# Side-chain chemistry at a minibinder interface with an HscB homolog

The site posed a problem of mixed chemistry: leucine, methionine and phenylalanine lay close to glutamates and arginines, so a binder had to accommodate both nonpolar and charged groups on one largely helical surface. The target was a gammaproteobacterial homolog of the co-chaperone HscB, and the starting design was a 64-residue minibinder that met it with two helices and the intervening loop. All structures and binding outcomes described here were computed, not measured.

Target sequence: MQIDLAANYFELFSLPIRFEVDLDKLASRYRSLQTESHPDRFANADAQTRRRSVQFAALINEANETLKVPLKRGFYLLKLRGLDDSNDARTTSDTEFLMQQMEYRERLEEIPNAADPLASADGLREDIVAENTRLFKSFEKEYIADNNNAAQECLMKLQFYNRLLSQLDDTEARLEDELL

Starting binder: SMREALEALIKAISRFLLNDDDYDYDDDDRGRRRGHHHHHDSAASREILRQLRPALRAMLAAMR

Computed backbone of the complex, before any changes:
């Protein structure tokens, strides 16, 4: 049982291939690999070795970001199973879900006009986080059951909630700037 | 066809919901900011939402 030449990101960090990740172990392995492979350590090497060291450092950084972020990790796990998430996951056909997303977006757009905008933002954030948590649990259940299309649908829907959270962060930042 | 129109509307809604700030933040493949910024216009977003949600509802009703 030898590691072959095409190790994946989990194998690079000596982590089990699953959705649940020990983030402390990931961080420890990332720092160790980053130190050992830093391009400065190869400054006096020939040009090919320097290019490889830069490429490997970039790979380590990409692998760390992919495994550190649950949504990226989920898509990566499905990629390892052969699912292409770039072409077939462009939209969801779940129209009830899209109607709900438009309702969340309307709540977000009305936050500045609320009687207590920051309290309104907190309430919306709580609701989005609850849905986000529910969908990640569903993803893990479907992934473990080898229901890859259902797992992919969970990740597609999670993208919408992550977008809402990003917009909510921007809205809160604007509100804080406007508090005189 | 009606089905084709529904699929186009679904794509438009998804693009709006996922990529509304493309012009300000995710302009290039690297995810870097551009050298200038564009404000998110809440009034424009509200107007788009006023159009998209009833359009989807009407189209779904027409397909019964």
């Amino acid at each position: 049982m030898q590691i072959d030449l095409a190790a994946n990101y989990f194998e690079l960090f000596s982590l089990p291939i699953r959705f649940e990740v020990d983030l402390d172990k990931l961080a420890s392995r990332y720092r160790s690999l980053q130190t050992e492979s830093h391009p400065d350590r190869f400054a006096n090497a020939d040009a090919q070795t320097r290019r490889r060291s830069v490429q490997f450092a970039a790979l380590i950084n990409e692998a760390n970001e992919t495994l550190k972020v649950p949504l990226k990790r989920g898509f990566y796990l499905l990629k390892l199973r052969g699912l292409d998430d770039s072409n077939d996951a462009r939209t969801t056909s779940d129209t009830e879900f899209l109607m709900q997303q438009m309702e969340y977006r309307e709540r977000l757009e009305e936050i500045p006009n609320a009687a207590d905008p920051l309290a309104s933002a907190d309430g919306l954030r709580e609701d989005i986080v609850a849905e986000n948590t529910r969908l990640f649990k569903s993803f893990e259940k479907e992934y473990i059951a080898d229901n890859n299309n259902a797992a992919q649908e969970c990740l597609m829907k999670l993208q919408f909630y992550n977008r809402l959270l990003s917009q909510l962060d921007d809205t809160e930042a604007r509100l804080e700037d406007e508090l005189l | 066809s009606m089905r084709e129109a529904l699929e186009a509307l679904i794509k438009a809604i998804s693009r709006f919901l996922l990529n509304d700030d493309d012009y300000d933040y995710d302009d290039d493949d690297r995810g870097r900011r551009r050298g200038h910024h564009h404000h998110h216009d809440s009034a424009a977003s509200r107007e788009i939402l006023r159009q998209l949600r009833p359009a989807l509802r009407a189209m779904l009703a027409a397909m019964r």

Mutations always refer to the binder. Each variant was made from, and compared with, the best design so far, called the working design.

## The nonpolar faces of the helices

When p.Leu17Asp was introduced, predicted binding was greatly weakened. Leu17, in helix 1, had packed against target Gln101, Met102, Arg105 and Phe160, whereas the variant had no reliable docked structure. Burying a carboxylate in place of this hydrocarbon was probably too costly.

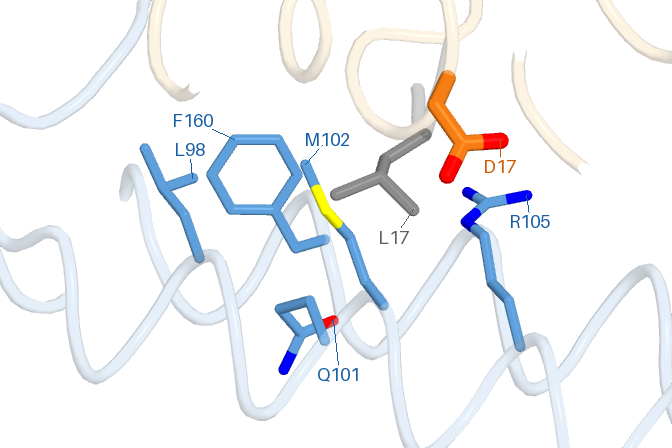
The p.Leu17Asp site beside target Leu98, Gln101, Met102, Arg105 and Phe160, with the old side chain gray, the new one orange and target residues blue. Each close-up shows one of several predicted models, with close polar atoms joined by dashes; a bond that most other predictions lack is treated as absent in the text.

Variant p.Leu18Asp + p.Arg46His was predicted to lower affinity sharply. Leu18 had rested on target Gln159 and Phe160, its backbone hydrogen-bonded to Arg163, while Arg46 in helix 2 had lain against target Glu109. No dependable complex emerged. Placing charge beside the aromatic ring was a plausible cause, but the mutations were not tested separately.

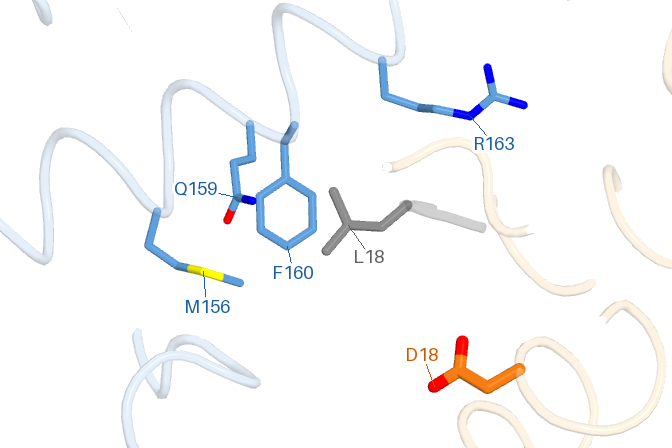
The p.Leu18Asp site, laid onto the earlier design's pose, with target Met156, Gln159, Phe160 and Arg163.

For p.Ile13Lys + p.Leu56Met, modelled binding was far weaker than that of the working design. Ile13 had covered target Leu98 and Met102, and Leu56 in helix 2 had met Thr95 and Met99. The variant could not be placed with confidence. Lysine on a nonpolar patch seemed the harsher change, although methionine may have contributed.

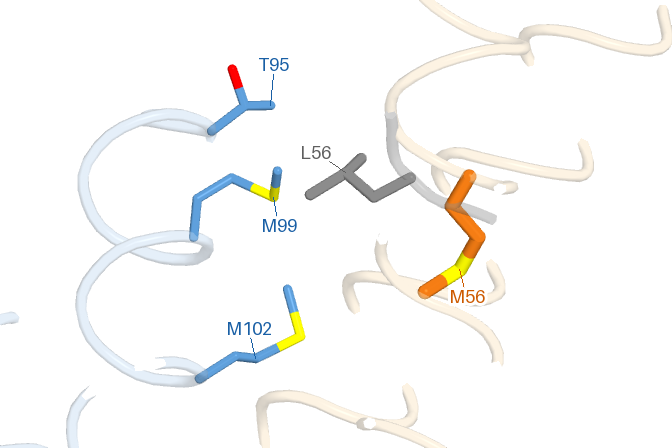
The p.Leu56Met site, laid onto the earlier design's pose, with target Thr95, Met99 and Met102.

Introducing p.Leu17Tyr greatly weakened predicted binding and left the binder's placement uncertain. Taken with the aspartate result, this suggested that the space between target Met102 and Phe160 required both a nonpolar character and roughly leucine's shape.

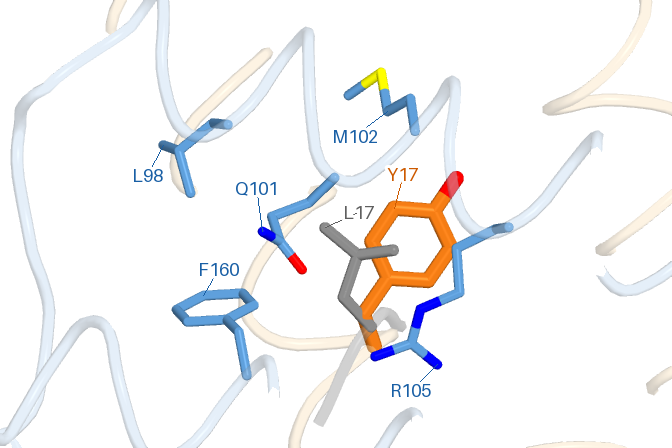
The p.Leu17Tyr site with target Leu98, Gln101, Met102, Arg105 and Phe160.

Variant p.Leu56His was classed by prediction as strongly affinity-lowering. No trustworthy model of the complex was obtained. A flat, polar imidazole was presumably a poor substitute for leucine against target Thr95 and Met99.

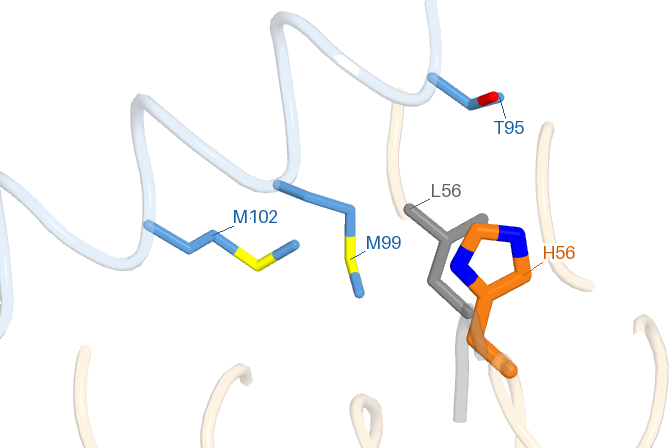
The p.Leu56His site, laid onto the earlier design's pose, with target Thr95, Met99 and Met102.

The p.Ser45Arg + p.Leu56Phe variant was expected to bind more weakly than the working design. In helix 2, Ser45 had hydrogen-bonded to target Arg105; arginine instead formed a salt bridge with Glu109 but brought like charge close to Arg105. Phe56 extended leucine's contacts to target Leu98 and Met102.

Elsewhere, binder Asp20 gained a salt bridge to target Arg163 but stopped packing on Arg105, Ile10 left target Thr95, and His40 lost its hydrogen bond to target Glu109. Repulsion or crowding may have outweighed the added contacts. The starting sequence remained the working design.

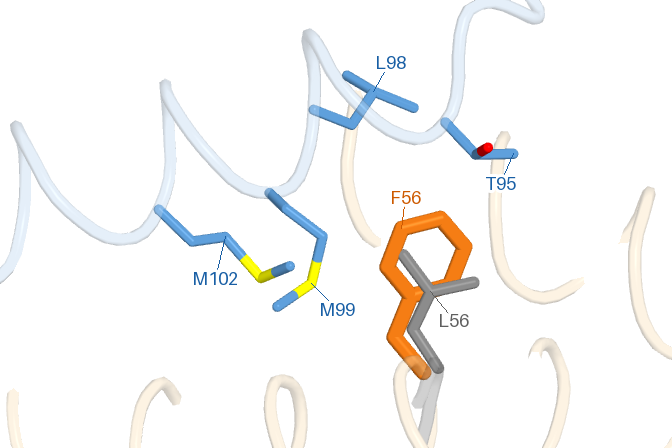
The p.Leu56Phe site with target Thr95, Leu98, Met99 and Met102.

## Helix 1 around target Phe160

When p.Ser14Gln + p.Gln51Val was introduced, predicted binding improved. Ser14 had touched only target Phe160. The longer glutamine kept that contact, reached Thr91 and Leu98, and hydrogen-bonded to the backbone of Thr92 in a target loop. Binder Ile13 lost its packing on target Leu98, as did Asp20 on Arg105.

Position 51, in helix 2, made no lasting target contact with either residue. Gln14 therefore offered the more direct explanation, although an indirect effect of Val51 could not be excluded. Both mutations were carried forward.

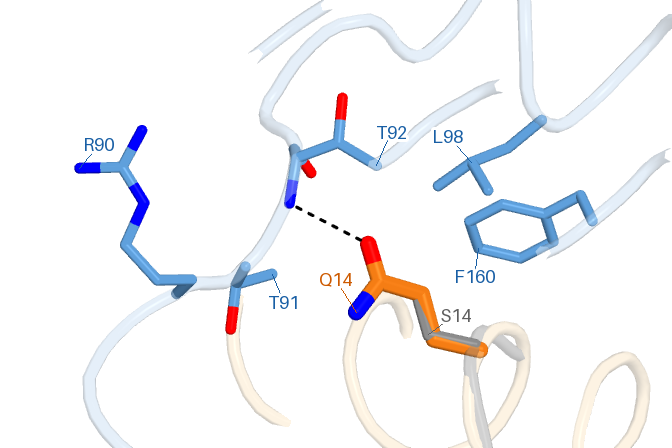
The p.Ser14Gln site with target Arg90, Thr91, Thr92, Leu98 and Phe160.

On this new background, p.Leu17Tyr was again predicted to be strongly affinity-lowering. Leucine's fit against target Gln101, Met102, Arg105 and Phe160 gave way to an unresolved binding mode, suggesting that the updated design had no more room for a phenol ring.

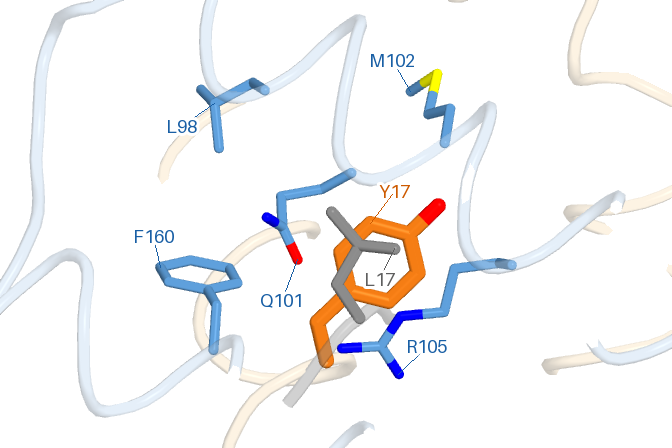
The p.Leu17Tyr site on the updated design, with target Leu98, Gln101, Met102, Arg105 and Phe160.

## The basic residues of helix 2

For p.Arg53Lys, modelled binding was stronger than that of the working design. Both side chains lay against target Met99, Met102, Glu103 and Glu106. Arginine had formed salt bridges with both glutamates, whereas lysine kept only the bridge to Glu106. The contacts thus did not explain the gain. Lys53 joined the working design.

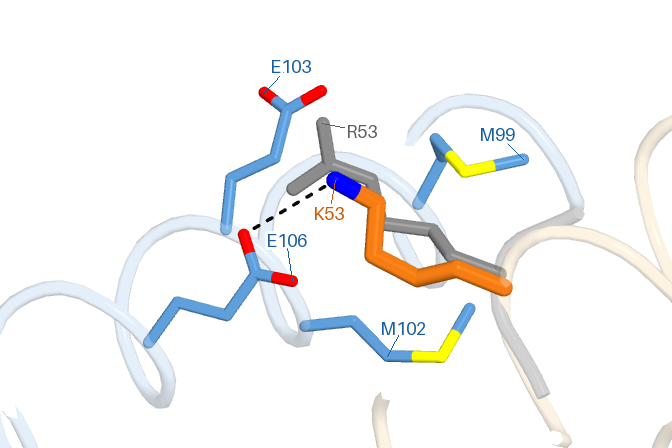
The p.Arg53Lys site with target Met99, Met102, Glu103 and Glu106.

Introducing p.Arg57Lys left predicted binding essentially unchanged. Either residue packed on target Met99, probably through the aliphatic stem that both possess. Arg57 was retained.

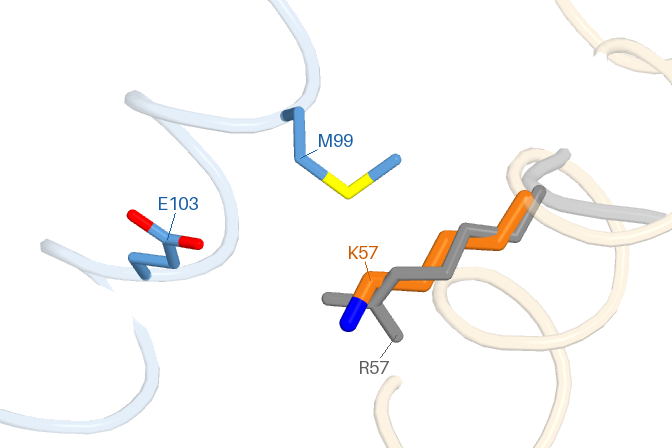
The p.Arg57Lys site with target Met99 and Glu103.

## The loop facing the target's arginines

Variant p.Asp20Glu was predicted to preserve affinity. Asp20 had formed a salt bridge with target Arg105 and a backbone hydrogen bond to Arg163, while glutamate held no persistent contact. These interactions may have been worth little, as is common for solvent-exposed pairs. The mutation was not adopted.

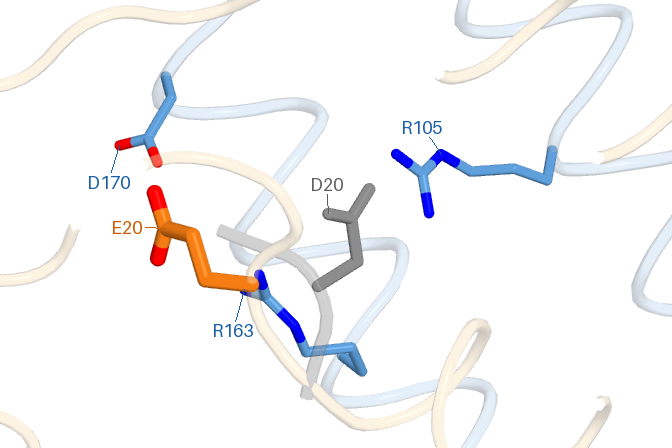
The p.Asp20Glu site with target Arg105, Arg163 and Asp170.

The expected binding of p.Asp21Ser + p.Asp27Gly was on par with that of the working design. Serine gave up the salt bridge from Asp21 to target Arg163, and position 27 had no stable target partner before or after. This bridge, too, appeared dispensable, and the working design stayed as it was.

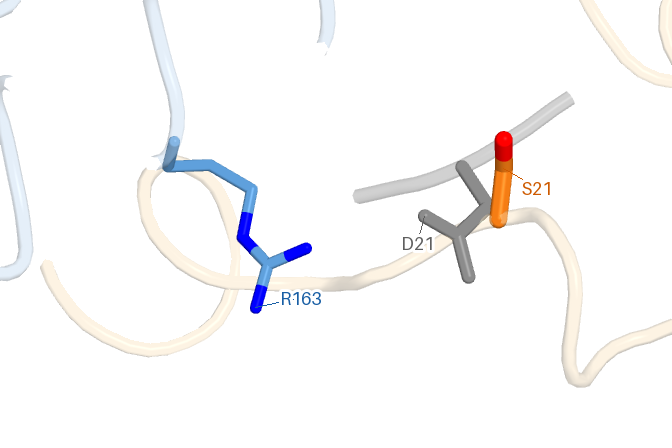
The p.Asp21Ser site with target Arg163.

## Packing along the two helices

When p.Leu60Phe was introduced, predicted binding was weakened. Near the end of helix 2, both residues touched only target Thr95. The ring added bulk without finding a new partner, but the contacts gave no clear reason for the loss.

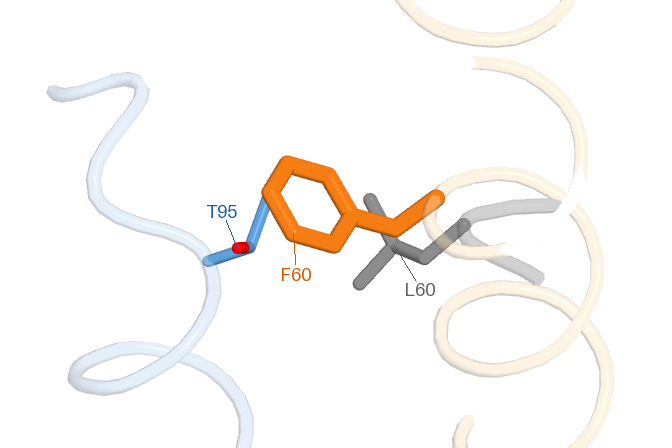
The p.Leu60Phe site with target Thr95.

Variant p.Asp20Tyr + p.Leu49Met was predicted to lower affinity substantially. Tyr20 lost aspartate's polar interactions and merely grazed target Arg105, Arg163 and Gln167. Met49 kept leucine's contacts with target Met102, Arg105 and Glu106, while binder Leu56 came away from Thr95. Because Glu20 had shed the same interactions harmlessly, tyrosine's bulk, the loss of negative charge or altered packing at position 49 seemed likelier causes.

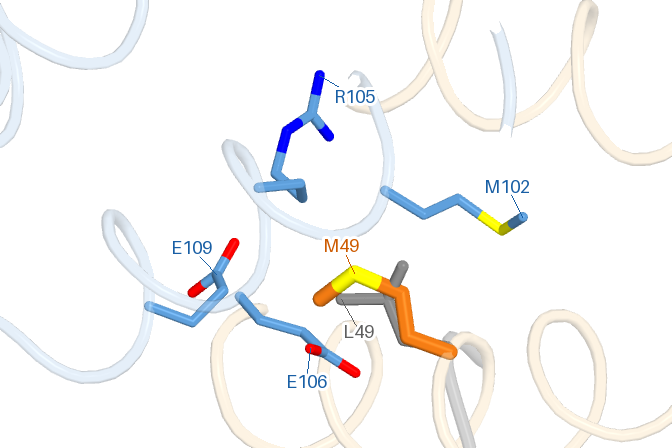
The p.Leu49Met site with target Met102, Arg105, Glu106 and Glu109.

For p.Leu17Tyr + p.Arg46Gln, modelled binding was far weaker than that of the working design. Without a credible docked structure, neither the position 17 contacts nor those of position 46 with target Glu109 could be followed. Tyr17 alone had produced a similar loss, so little could be learned about Gln46.

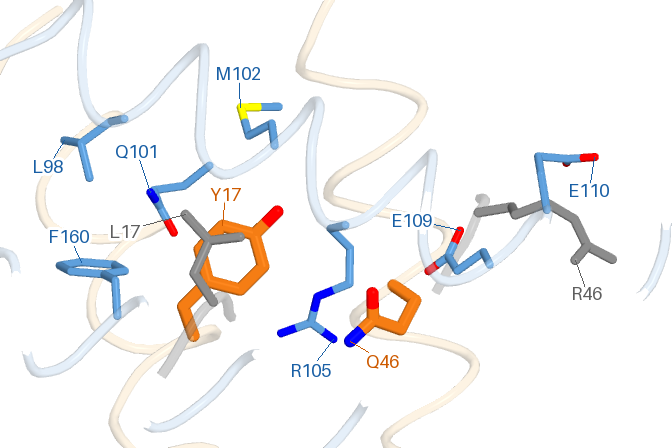
The p.Leu17Tyr and p.Arg46Gln sites with target Leu98, Gln101, Met102, Arg105, Glu109, Glu110 and Phe160.

Introducing p.Ile10Met + p.Ser42Pro left predicted binding about the same. In helix 1, Met10 kept isoleucine's contacts with target Thr95 and Leu98 and added Ser93. In helix 2, proline lacked the hydroxyl of Ser42 and lost its hydrogen bond to target Glu109, while binder Leu56 no longer met Thr95. The effects may have been small or offsetting, and neither mutation was kept.

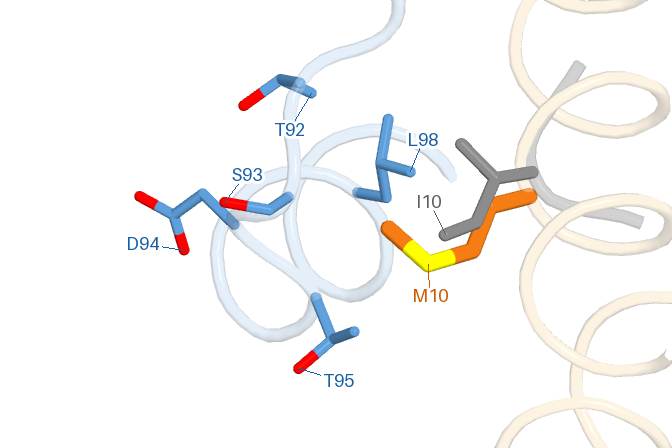
The p.Ile10Met site with target Thr92, Ser93, Asp94, Thr95 and Leu98.

## The interface as a whole

The best design carried p.Ser14Gln + p.Gln51Val + p.Arg53Lys. Its interface was modelled with confidence, and it was predicted to bind better than the starting design.

Final binder: SMREALEALIKAIQRFLLNDDDYDYDDDDRGRRRGHHHHHDSAASREILRVLKPALRAMLAAMR

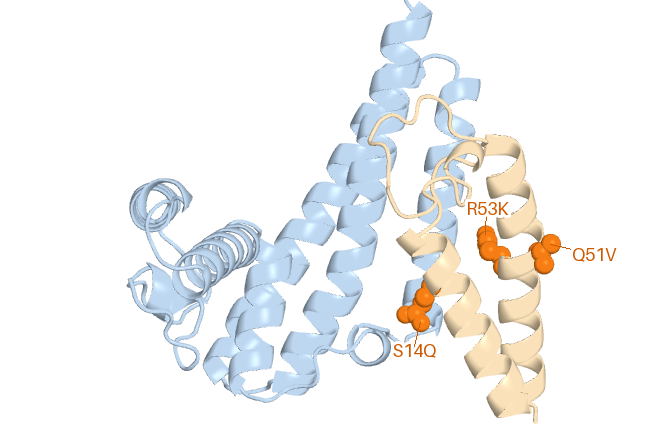
The whole final complex, with the target pale blue, the binder pale orange and side chains that differ from the start as orange spheres.

The predictions favored aliphatic side chains against target Thr95, Leu98, Met99, Met102 and Phe160. Leucine at binder positions 17 and 56 had the clearest support, and it also outperformed phenylalanine at 60. Evidence for keeping Ile13, Leu18, Ser45 and Leu49 came only from paired mutations.

Around this core, the models favored glutamine at 14, reaching the target's loop backbone and tested only alongside Val51, and lysine at 53, facing target Glu106. Conservative changes at 20 and 57 were tolerated, as were the paired changes at 21 and 27 and at 10 and 42. The predictions argued against placing charged or polar groups in the nonpolar core, replacing its leucines with aromatic rings and, less certainly, adding positive charge beside target Arg105.